Researcher: The target is a histidine phosphatase family protein from Lichenicoccus roseus: MLRHAKALAAAPGAPDDWDHARPLADRGLMDAAAMGRLLRERGWRPEQALVSTAARARQTYAQLGLQPPDGSTAAAFHDHLYLAEPDSLLDALREAPADADSVLLVGHNPGLHELAYRLSGEADALQRGFPTCMLAIFAVEGCWSTLDARHARLLDVVAP

The starting antibody Fv, numbered sequentially along each chain, is: VH: QVQLVQSGAEVKKPGASVKVSCKASGYTFTKYEISWVRQAPGQGLEWMGWIYSRYGRTSYNQKLQGRVTMTTDTSTSTAYMELRSLRSDDTAVYYCARILSQEIPNYGYWGQGTLVTVSS VL: DIVMTQSPDSLAVSLGERATINCKSSQSLGPGGFPLQDLTWYQQKPGQPPKLLIYWASTRLSGVPDRFSGSGSGTDFTLTISSLQAEDVAVYYCQSTLGRPRTFGQGTKLEIK

Predicted complex (target, then binder):
Amino acid sequence: MLRHAKALAAAPGAPDDWDHARPLADRGLMDAAAMGRLLRERGWRPEQALVSTAARARQTYAQLGLQPPDGSTAAAFHDHLYLAEPDSLLDALREAPADADSVLLVGHNPGLHELAYRLSGEADALQRGFPTCMLAIFAVEGCWSTLDARHARLLDVVAP
Amino acid sequence: QVQLVQSGAEVKKPGASVKVSCKASGYTFTKYEISWVRQAPGQGLEWMGWIYSRYGRTSYNQKLQGRVTMTTDTSTSTAYMELRSLRSDDTAVYYCARILSQEIPNYGYWGQGTLVTVSS
Amino acid sequence: DIVMTQSPDSLAVSLGERATINCKSSQSLGPGGFPLQDLTWYQQKPGQPPKLLIYWASTRLSGVPDRFSGSGSGTDFTLTISSLQAEDVAVYYCQSTLGRPRTFGQGTKLEIK
């Protein structure tokens, strides 16, 4: 589970209704690229990615470099992941392809943090927050369709 | 083959409500949102919002919020759009649409459209 | 909302000639560091729903004739029909897929001269 990297704040006088379109800041681009390198170094190569349609989420995913030639990750972009509540995020994970061995979810707080905290069994590592470009890595037992806190174990929490 | 089939044309008086149906087939209904787009006669396209078929999560164009309600019935793979407090400028063809694929989030599948005429 | 402005509002072009339709967005549809432009083109013939032609500003949907091409970046985009055919008589819409609500241009009516 990955929170999108640092995005630009609204400038005074910016066009209204731009939140979905708000891009990554320069720091966010650098952090996302660093996270991509970290994933490659540790051999974490998700088979499926579930990505919010917001610019900041798509840009974070793009900087990870998981697509060909270096990877074979299949990306799916979903409007219903944009600012989604934790139950909606969990349902999206439960709908992952049954034959996928690993899934990356790229989303937003507070829903992403709340779900990660729930699935970890309220781990101390997640108690204080889930900052931009933080990755929570879980081992999942059983099927995606039955995913819950009893079938998930937090392996690591990493930042770029 | 993905198909979206809408209910027939309707004539309404100002102040009434209309509920348009969109029956989906050829895909797993709970995997995709159904979006609604309307077009007044001789005018352009206006995005109204979407409903995520599995849990009824919605996102509406704020210009219509308070008058529009979108719902689904997953047992019949049918989406509904209800527009209340109708005015003459709500006269339009109402389309349901779905994105082409989860990788290409652009409207590739459209219903045939439902003409709603609001006149006294 | 992202405002999409098309020009011209209507266009008459002779058969076999080049047609050019412009679309301008109120903000960039390809923010910095992102390679893909969130601009879509639709064709709508009378009495029909819109038909997807081009997505990501320049990617032609499978089955769309090669005479259709899209170009542009940032805020300025163009749909080009290199050799107009009778079946291309339609209204063309650009759409931003960035931002919510999704927004369409006002449309450009293309006719045979």

Modeller: All structures and binding outcomes here are computed predictions, not measurements.

Researcher: Is heavy-chain Y52S a gain-of-affinity substitution?

Modeller: No, predicted affinity falls. Y52, in CDR-H2, rests against target H80 and hydrogen-bonds to E95. The variant has no reliable pose, perhaps because serine is too small to replace the ring.

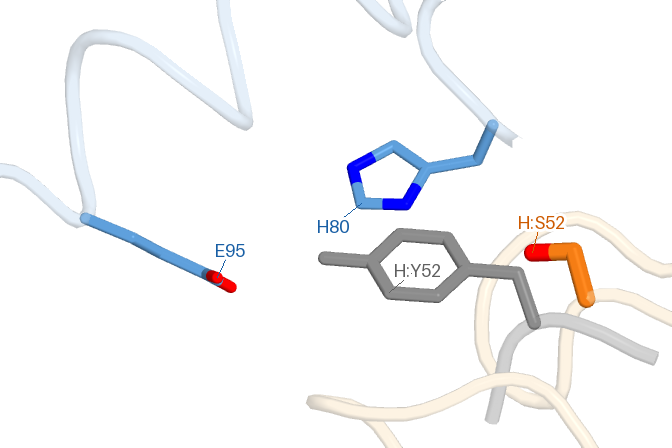
Heavy-chain Y52S near target H80 and E95, with the old side chain gray, the new one orange and target residues blue. Throughout, dashed lines are the polar contacts of just the one model drawn; a bond that most other predictions lack is treated as absent in the text.

Researcher: Is binding preserved, improved or reduced following light-chain G99P?

Modeller: Reduced, in the prediction, with no dependable pose. This CDR-L3 glycine hydrogen-bonds through its backbone to target H20, and proline may restrict the loop shape that allows this.

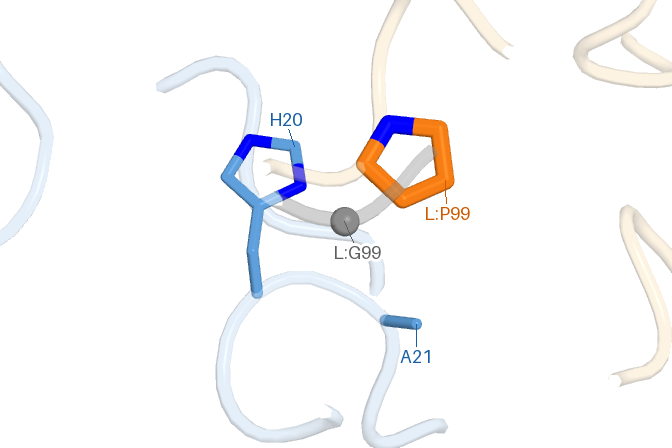
Light-chain G99P, overlaid on the earlier pose, near target H20 and A21.

Researcher: Would heavy-chain Y52L with light-chain G99H outcompete the running best?

Modeller: No, it is predicted to lose. Both the ring against target H80 and the glycine bonded to H20 are replaced, and placement becomes uncertain. Either could be responsible.

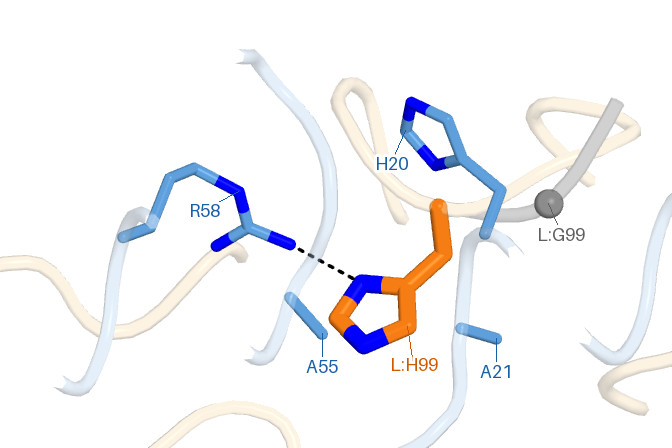
Light-chain G99H near target H20, A21, A55 and R58.

Researcher: Is binding lost with heavy-chain Y52S plus light-chain R100Y?

Modeller: Yes, predicted binding declines, without a trustworthy pose. R100 lies against target H20 and forms a salt bridge with D79, which tyrosine cannot do. Y52S already hurts alone, so the effect of R100Y is unclear.

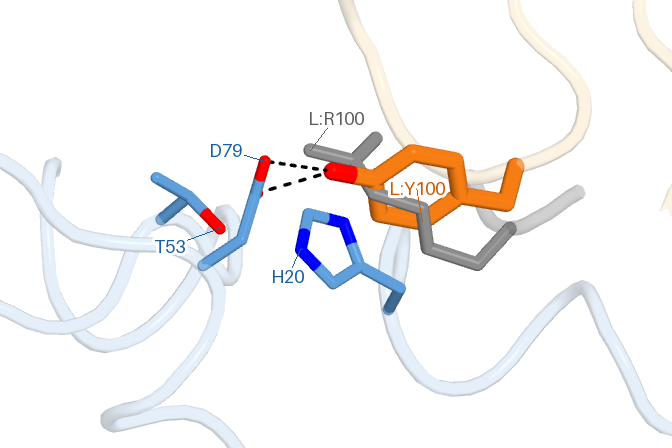
Light-chain R100Y near target H20, T53 and D79.

Researcher: I need a binder at least as good as the running best. Does light-chain P101Y clear that bar?

Modeller: No, it is predicted to fall short, with no settled pose. P101 only grazes target D17, so contacts explain little; proline may help shape CDR-L3.

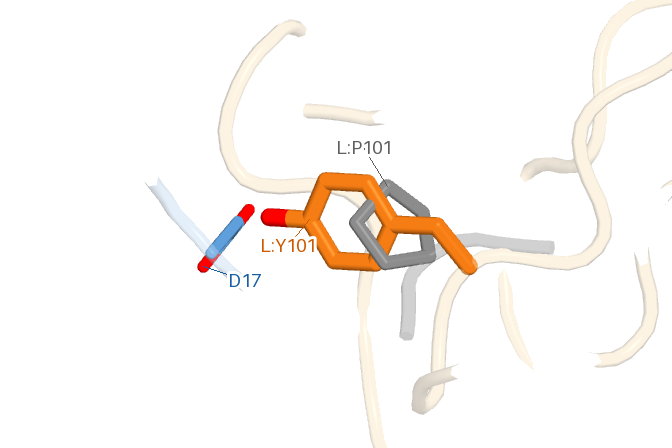
Light-chain P101Y, overlaid on the earlier pose, near target D17.

Researcher: Does heavy-chain Q102W/E103Y gain affinity?

Modeller: Yes, predicted affinity improves, and the pair is carried forward. In CDR-H3, W102 keeps glutamine's backbone bond to target F77 and its packing against A76 and H78, and adds H80. Where E103 only brushed the target, Y103 covers A74, A75 and A76 and hydrogen-bonds to Q48. Small alanines plausibly leave room for a ring to lie along this strand, though either substitution could supply the gain.

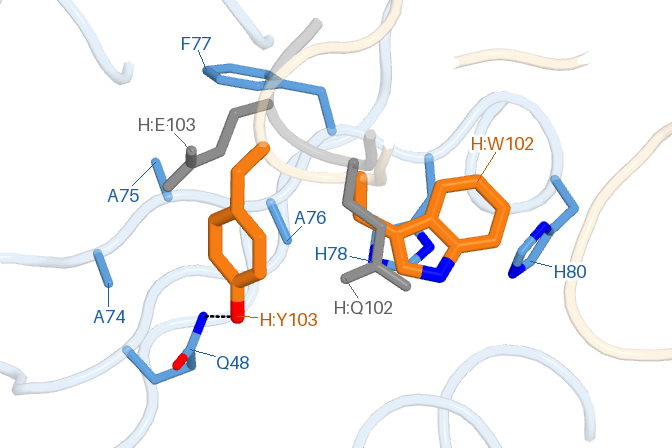
Heavy-chain Q102W/E103Y near target Q48, A74 to H78, and H80.

Researcher: What happens to binding with heavy-chain E33D and light-chain L98I?

Modeller: Predicted binding is greatly reduced. The shorter D33 keeps a hydrogen bond to target H80 but loses the one to its backbone. I98 retains leucine's contacts with target A21 and A55 and adds H20, while heavy-chain W50 loses its bond to D79. These shifts don't clearly explain so large a drop.

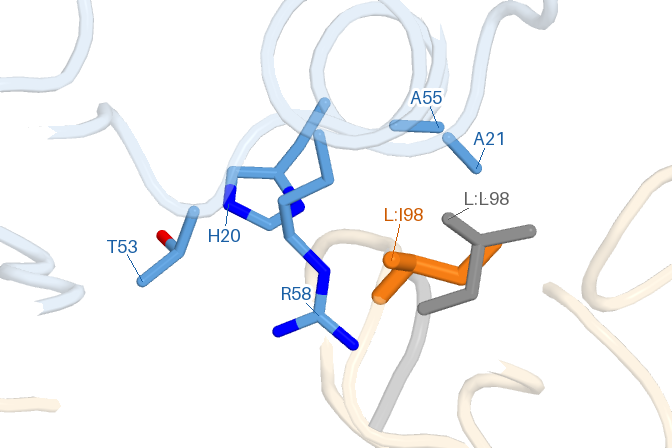
Light-chain L98I near target H20, A21, T53, A55 and R58.

Researcher: Would heavy-chain Y103L with light-chain R100T outcompete the running best?

Modeller: No, it is expected to lose badly, and its pose is unresolved. Leucine cannot make tyrosine's hydrogen bond to target Q48, nor threonine arginine's salt bridge to D79. Either loss might matter.

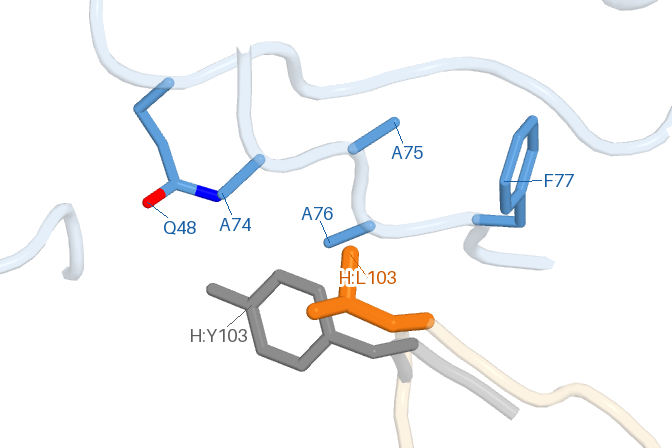
Heavy-chain Y103L, overlaid on the earlier pose, near target Q48 and A74 to F77.

Researcher: Is binding lost with heavy-chain W102Q plus light-chain T97N?

Modeller: No, predicted binding improves, and this becomes the running best. The restored Q102 gives up packing against target H80 but hydrogen-bonds to H78. N97 keeps threonine's backbone bond to target R58 and drops a second bond to it. Their contributions can't be separated, but tryptophan appears dispensable.

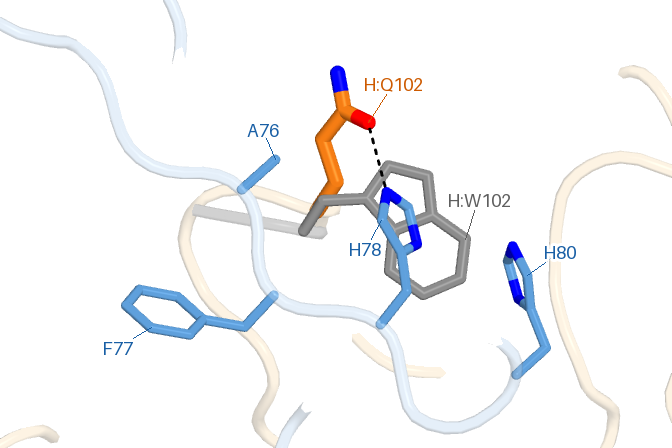
Heavy-chain W102Q near target A76, F77, H78 and H80.

Researcher: Does heavy-chain I99F at least match the running best?

Modeller: No, the prediction falls far short. I99 scarcely reaches target F77, whereas phenylalanine presses against D79. Heavy-chain W50 loses its hydrogen bond to D79, and light-chain N97 and G99 lose theirs to R58 and H20. Despite some new contacts, the bulkier ring seems to disturb its neighbours.

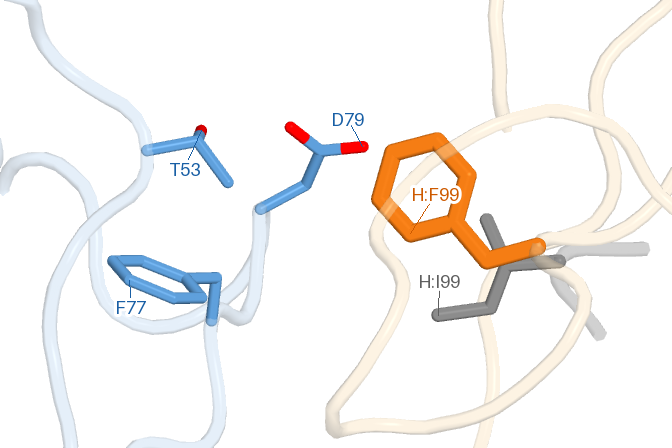
Heavy-chain I99F near target T53, F77 and D79.

Researcher: Is light-chain D38S a gain-of-affinity substitution?

Modeller: Yes, modelled affinity rises, and S38 is kept. This CDR-L1 position gives up a salt bridge with target R58, which serine hardly contacts. Meanwhile light-chain L98 settles against R58, L36 against Y61, and R100 shifts from H20 to D17. The new packing may be worth more than the charge pair.

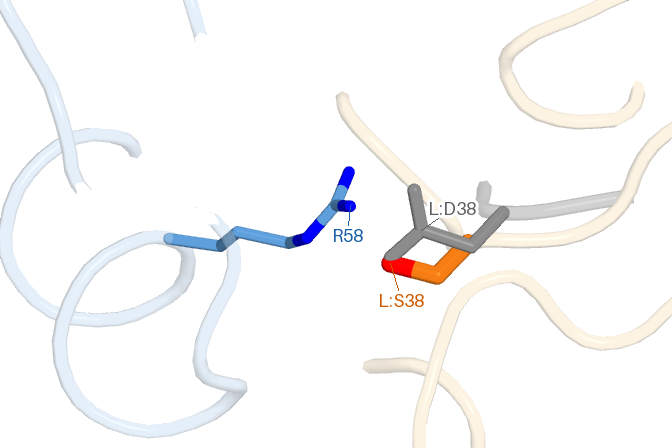
Light-chain D38S beside target R58.

Researcher: Is binding preserved, improved or reduced following light-chain F34Y/W56L?

Modeller: Sharply reduced, by prediction. Position 34 trades contact with target Q63 for A62 and a hydrogen bond to Q67. In CDR-L2, W56 lies against target R58 and F77, while leucine makes no lasting contact. Losing that broad ring is a plausible cause, though it isn't tested alone.

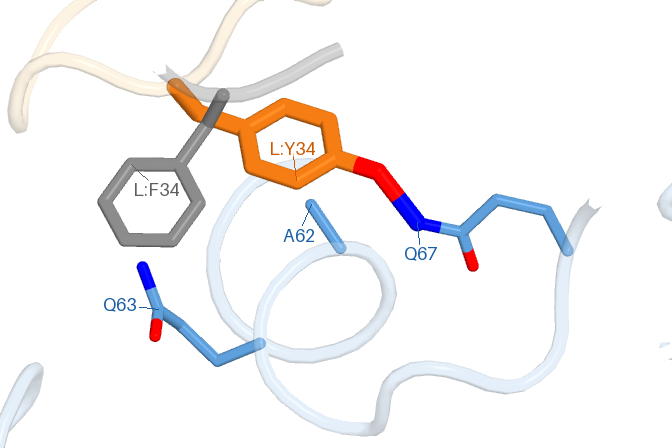
Light-chain F34Y near target A62, Q63 and Q67.

Researcher: Would heavy-chain R57E with light-chain P35E outcompete the running best?

Modeller: No, it is predicted to lose heavily, with no credible pose. R57 donates hydrogen bonds to the target backbone at H80 and Y82, which glutamate's side chain cannot do. P35 only skims target A62 and Q67 but may brace CDR-L1.

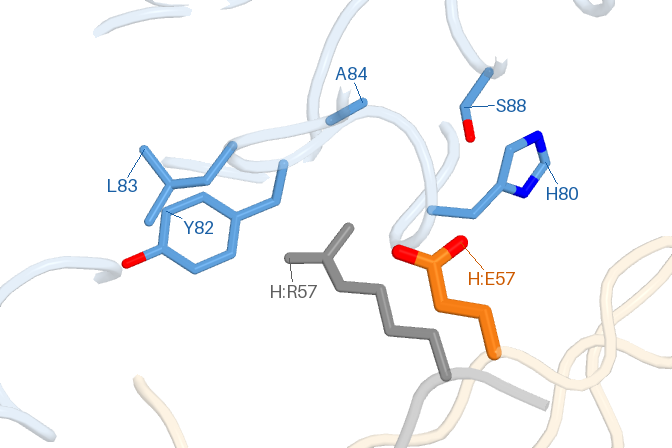
Heavy-chain R57E near target H80, Y82, L83, A84 and S88.

Researcher: Is binding lost with heavy-chain E33D alone?

Modeller: No, predicted binding strengthens, and it is carried forward. In CDR-H1, D33 keeps glutamate's hydrogen bonds to target H80 and the backbone of D79 and H80. It remains near the like-charged D79 but no longer packs against it, which may ease crowding, and heavy-chain W50 gains contact with H80. Its earlier setback may therefore reflect light-chain L98I or the different background.

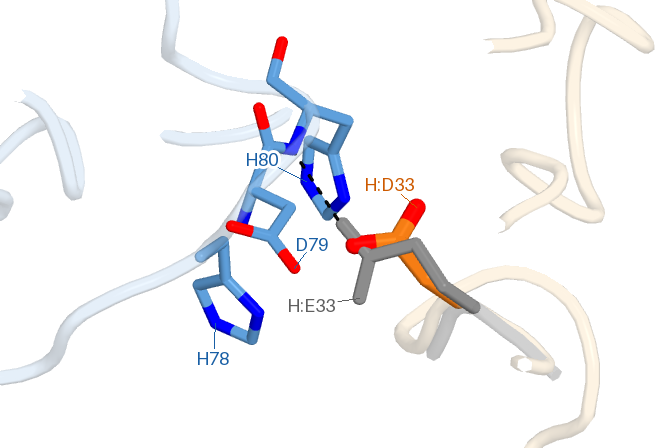
Heavy-chain E33D near target H78, D79 and H80.

Researcher: Is heavy-chain Y52F/I99K at least as good as the running best?

Modeller: No, it is predicted to be much weaker and cannot be placed reliably. Phenylalanine keeps the ring that meets target H80 but lacks the hydroxyl. Lysine puts a charge where isoleucine lightly touches target F77 and H78, possibly an awkward fit. Neither is isolated.

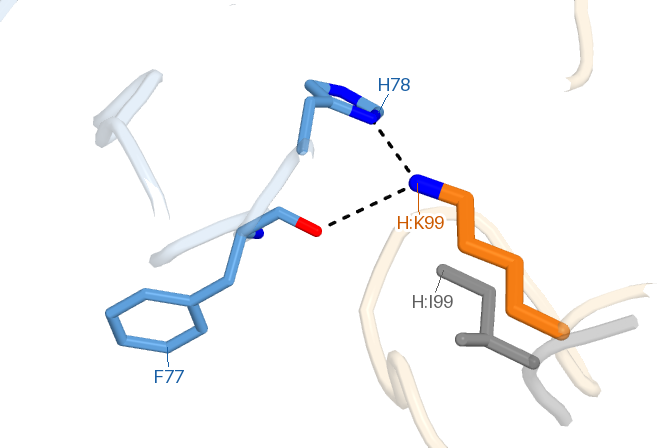
Heavy-chain I99K near target F77 and H78.

Researcher: Does heavy-chain R54Y with light-chain G99E gain affinity?

Modeller: No, computed affinity drops steeply, leaving no clear pose. Tyrosine cannot replace the salt bridges from R54 to target D91 and E95, and the glycine bonded to target H20 may have no room for a side chain.

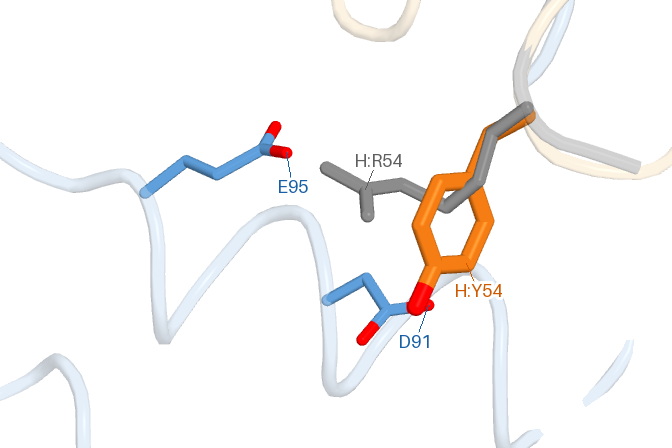
Heavy-chain R54Y, overlaid on the earlier pose, near target D91 and E95.

Researcher: How does binding fare with heavy-chain Q102M?

Modeller: It is much reduced in the prediction. Methionine keeps the backbone bond to target F77 and contact with A76, but loses both packing and hydrogen bonding with H78. Glutamine and tryptophan each engage H78, suggesting that this contact matters.

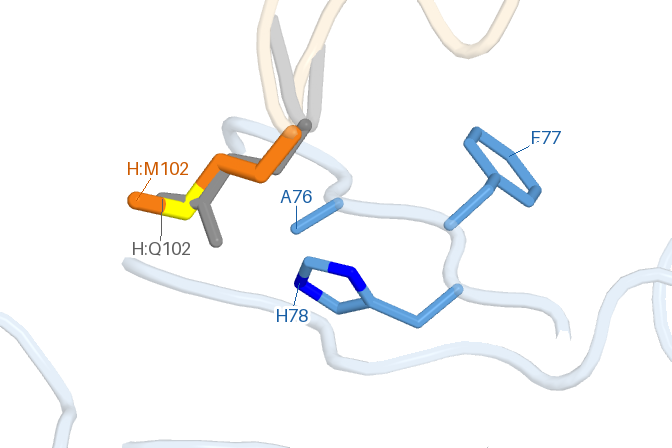
Heavy-chain Q102M near target A76, F77 and H78.

Researcher: Which design is best overall?

Modeller: The one carrying heavy-chain E33D/E103Y and light-chain D38S/T97N. It has a confidently modelled interface and is predicted to bind far better than the start: VH: QVQLVQSGAEVKKPGASVKVSCKASGYTFTKYDISWVRQAPGQGLEWMGWIYSRYGRTSYNQKLQGRVTMTTDTSTSTAYMELRSLRSDDTAVYYCARILSQYIPNYGYWGQGTLVTVSS VL: DIVMTQSPDSLAVSLGERATINCKSSQSLGPGGFPLQSLTWYQQKPGQPPKLLIYWASTRLSGVPDRFSGSGSGTDFTLTISSLQAEDVAVYYCQSNLGRPRTFGQGTKLEIK

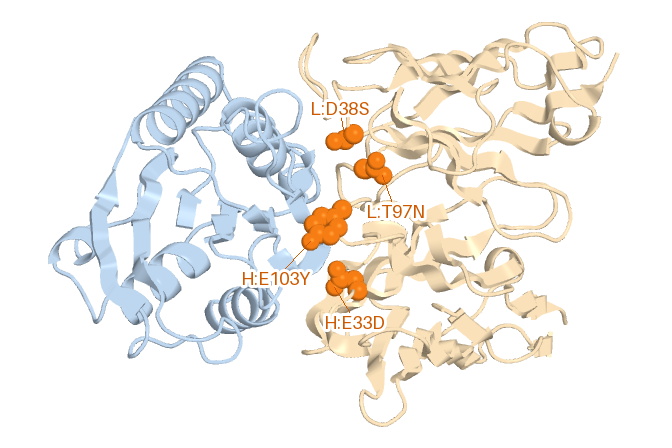
The final complex, with the target pale blue, the binder pale orange and side chains that differ from the start as orange spheres.

Researcher: What does this target want from a binder?

Modeller: Along the target strand from A74 to H78, the predictions favor a tyrosine at heavy-chain 103 that reaches Q48, and a glutamine at 102 that engages H78. Around target D79 and H80, they favor a short aspartate at heavy-chain 33, with aromatic W50 and Y52 retained. The best design also keeps heavy-chain R54 for target D91 and E95, and R57 for the backbone near H80, though these are only changed in pairs.

On the light chain, the predictions favor packing around target R58, supplied by W56 and L98, with serine rather than aspartate at 38. Glycine at 99 holds the backbone bond to target H20, and R102 pairs with D79.

They disfavor replacing light-chain G99 or P101, shrinking heavy-chain Y52 to serine, putting methionine at heavy-chain 102, and forcing a large ring into heavy-chain 99.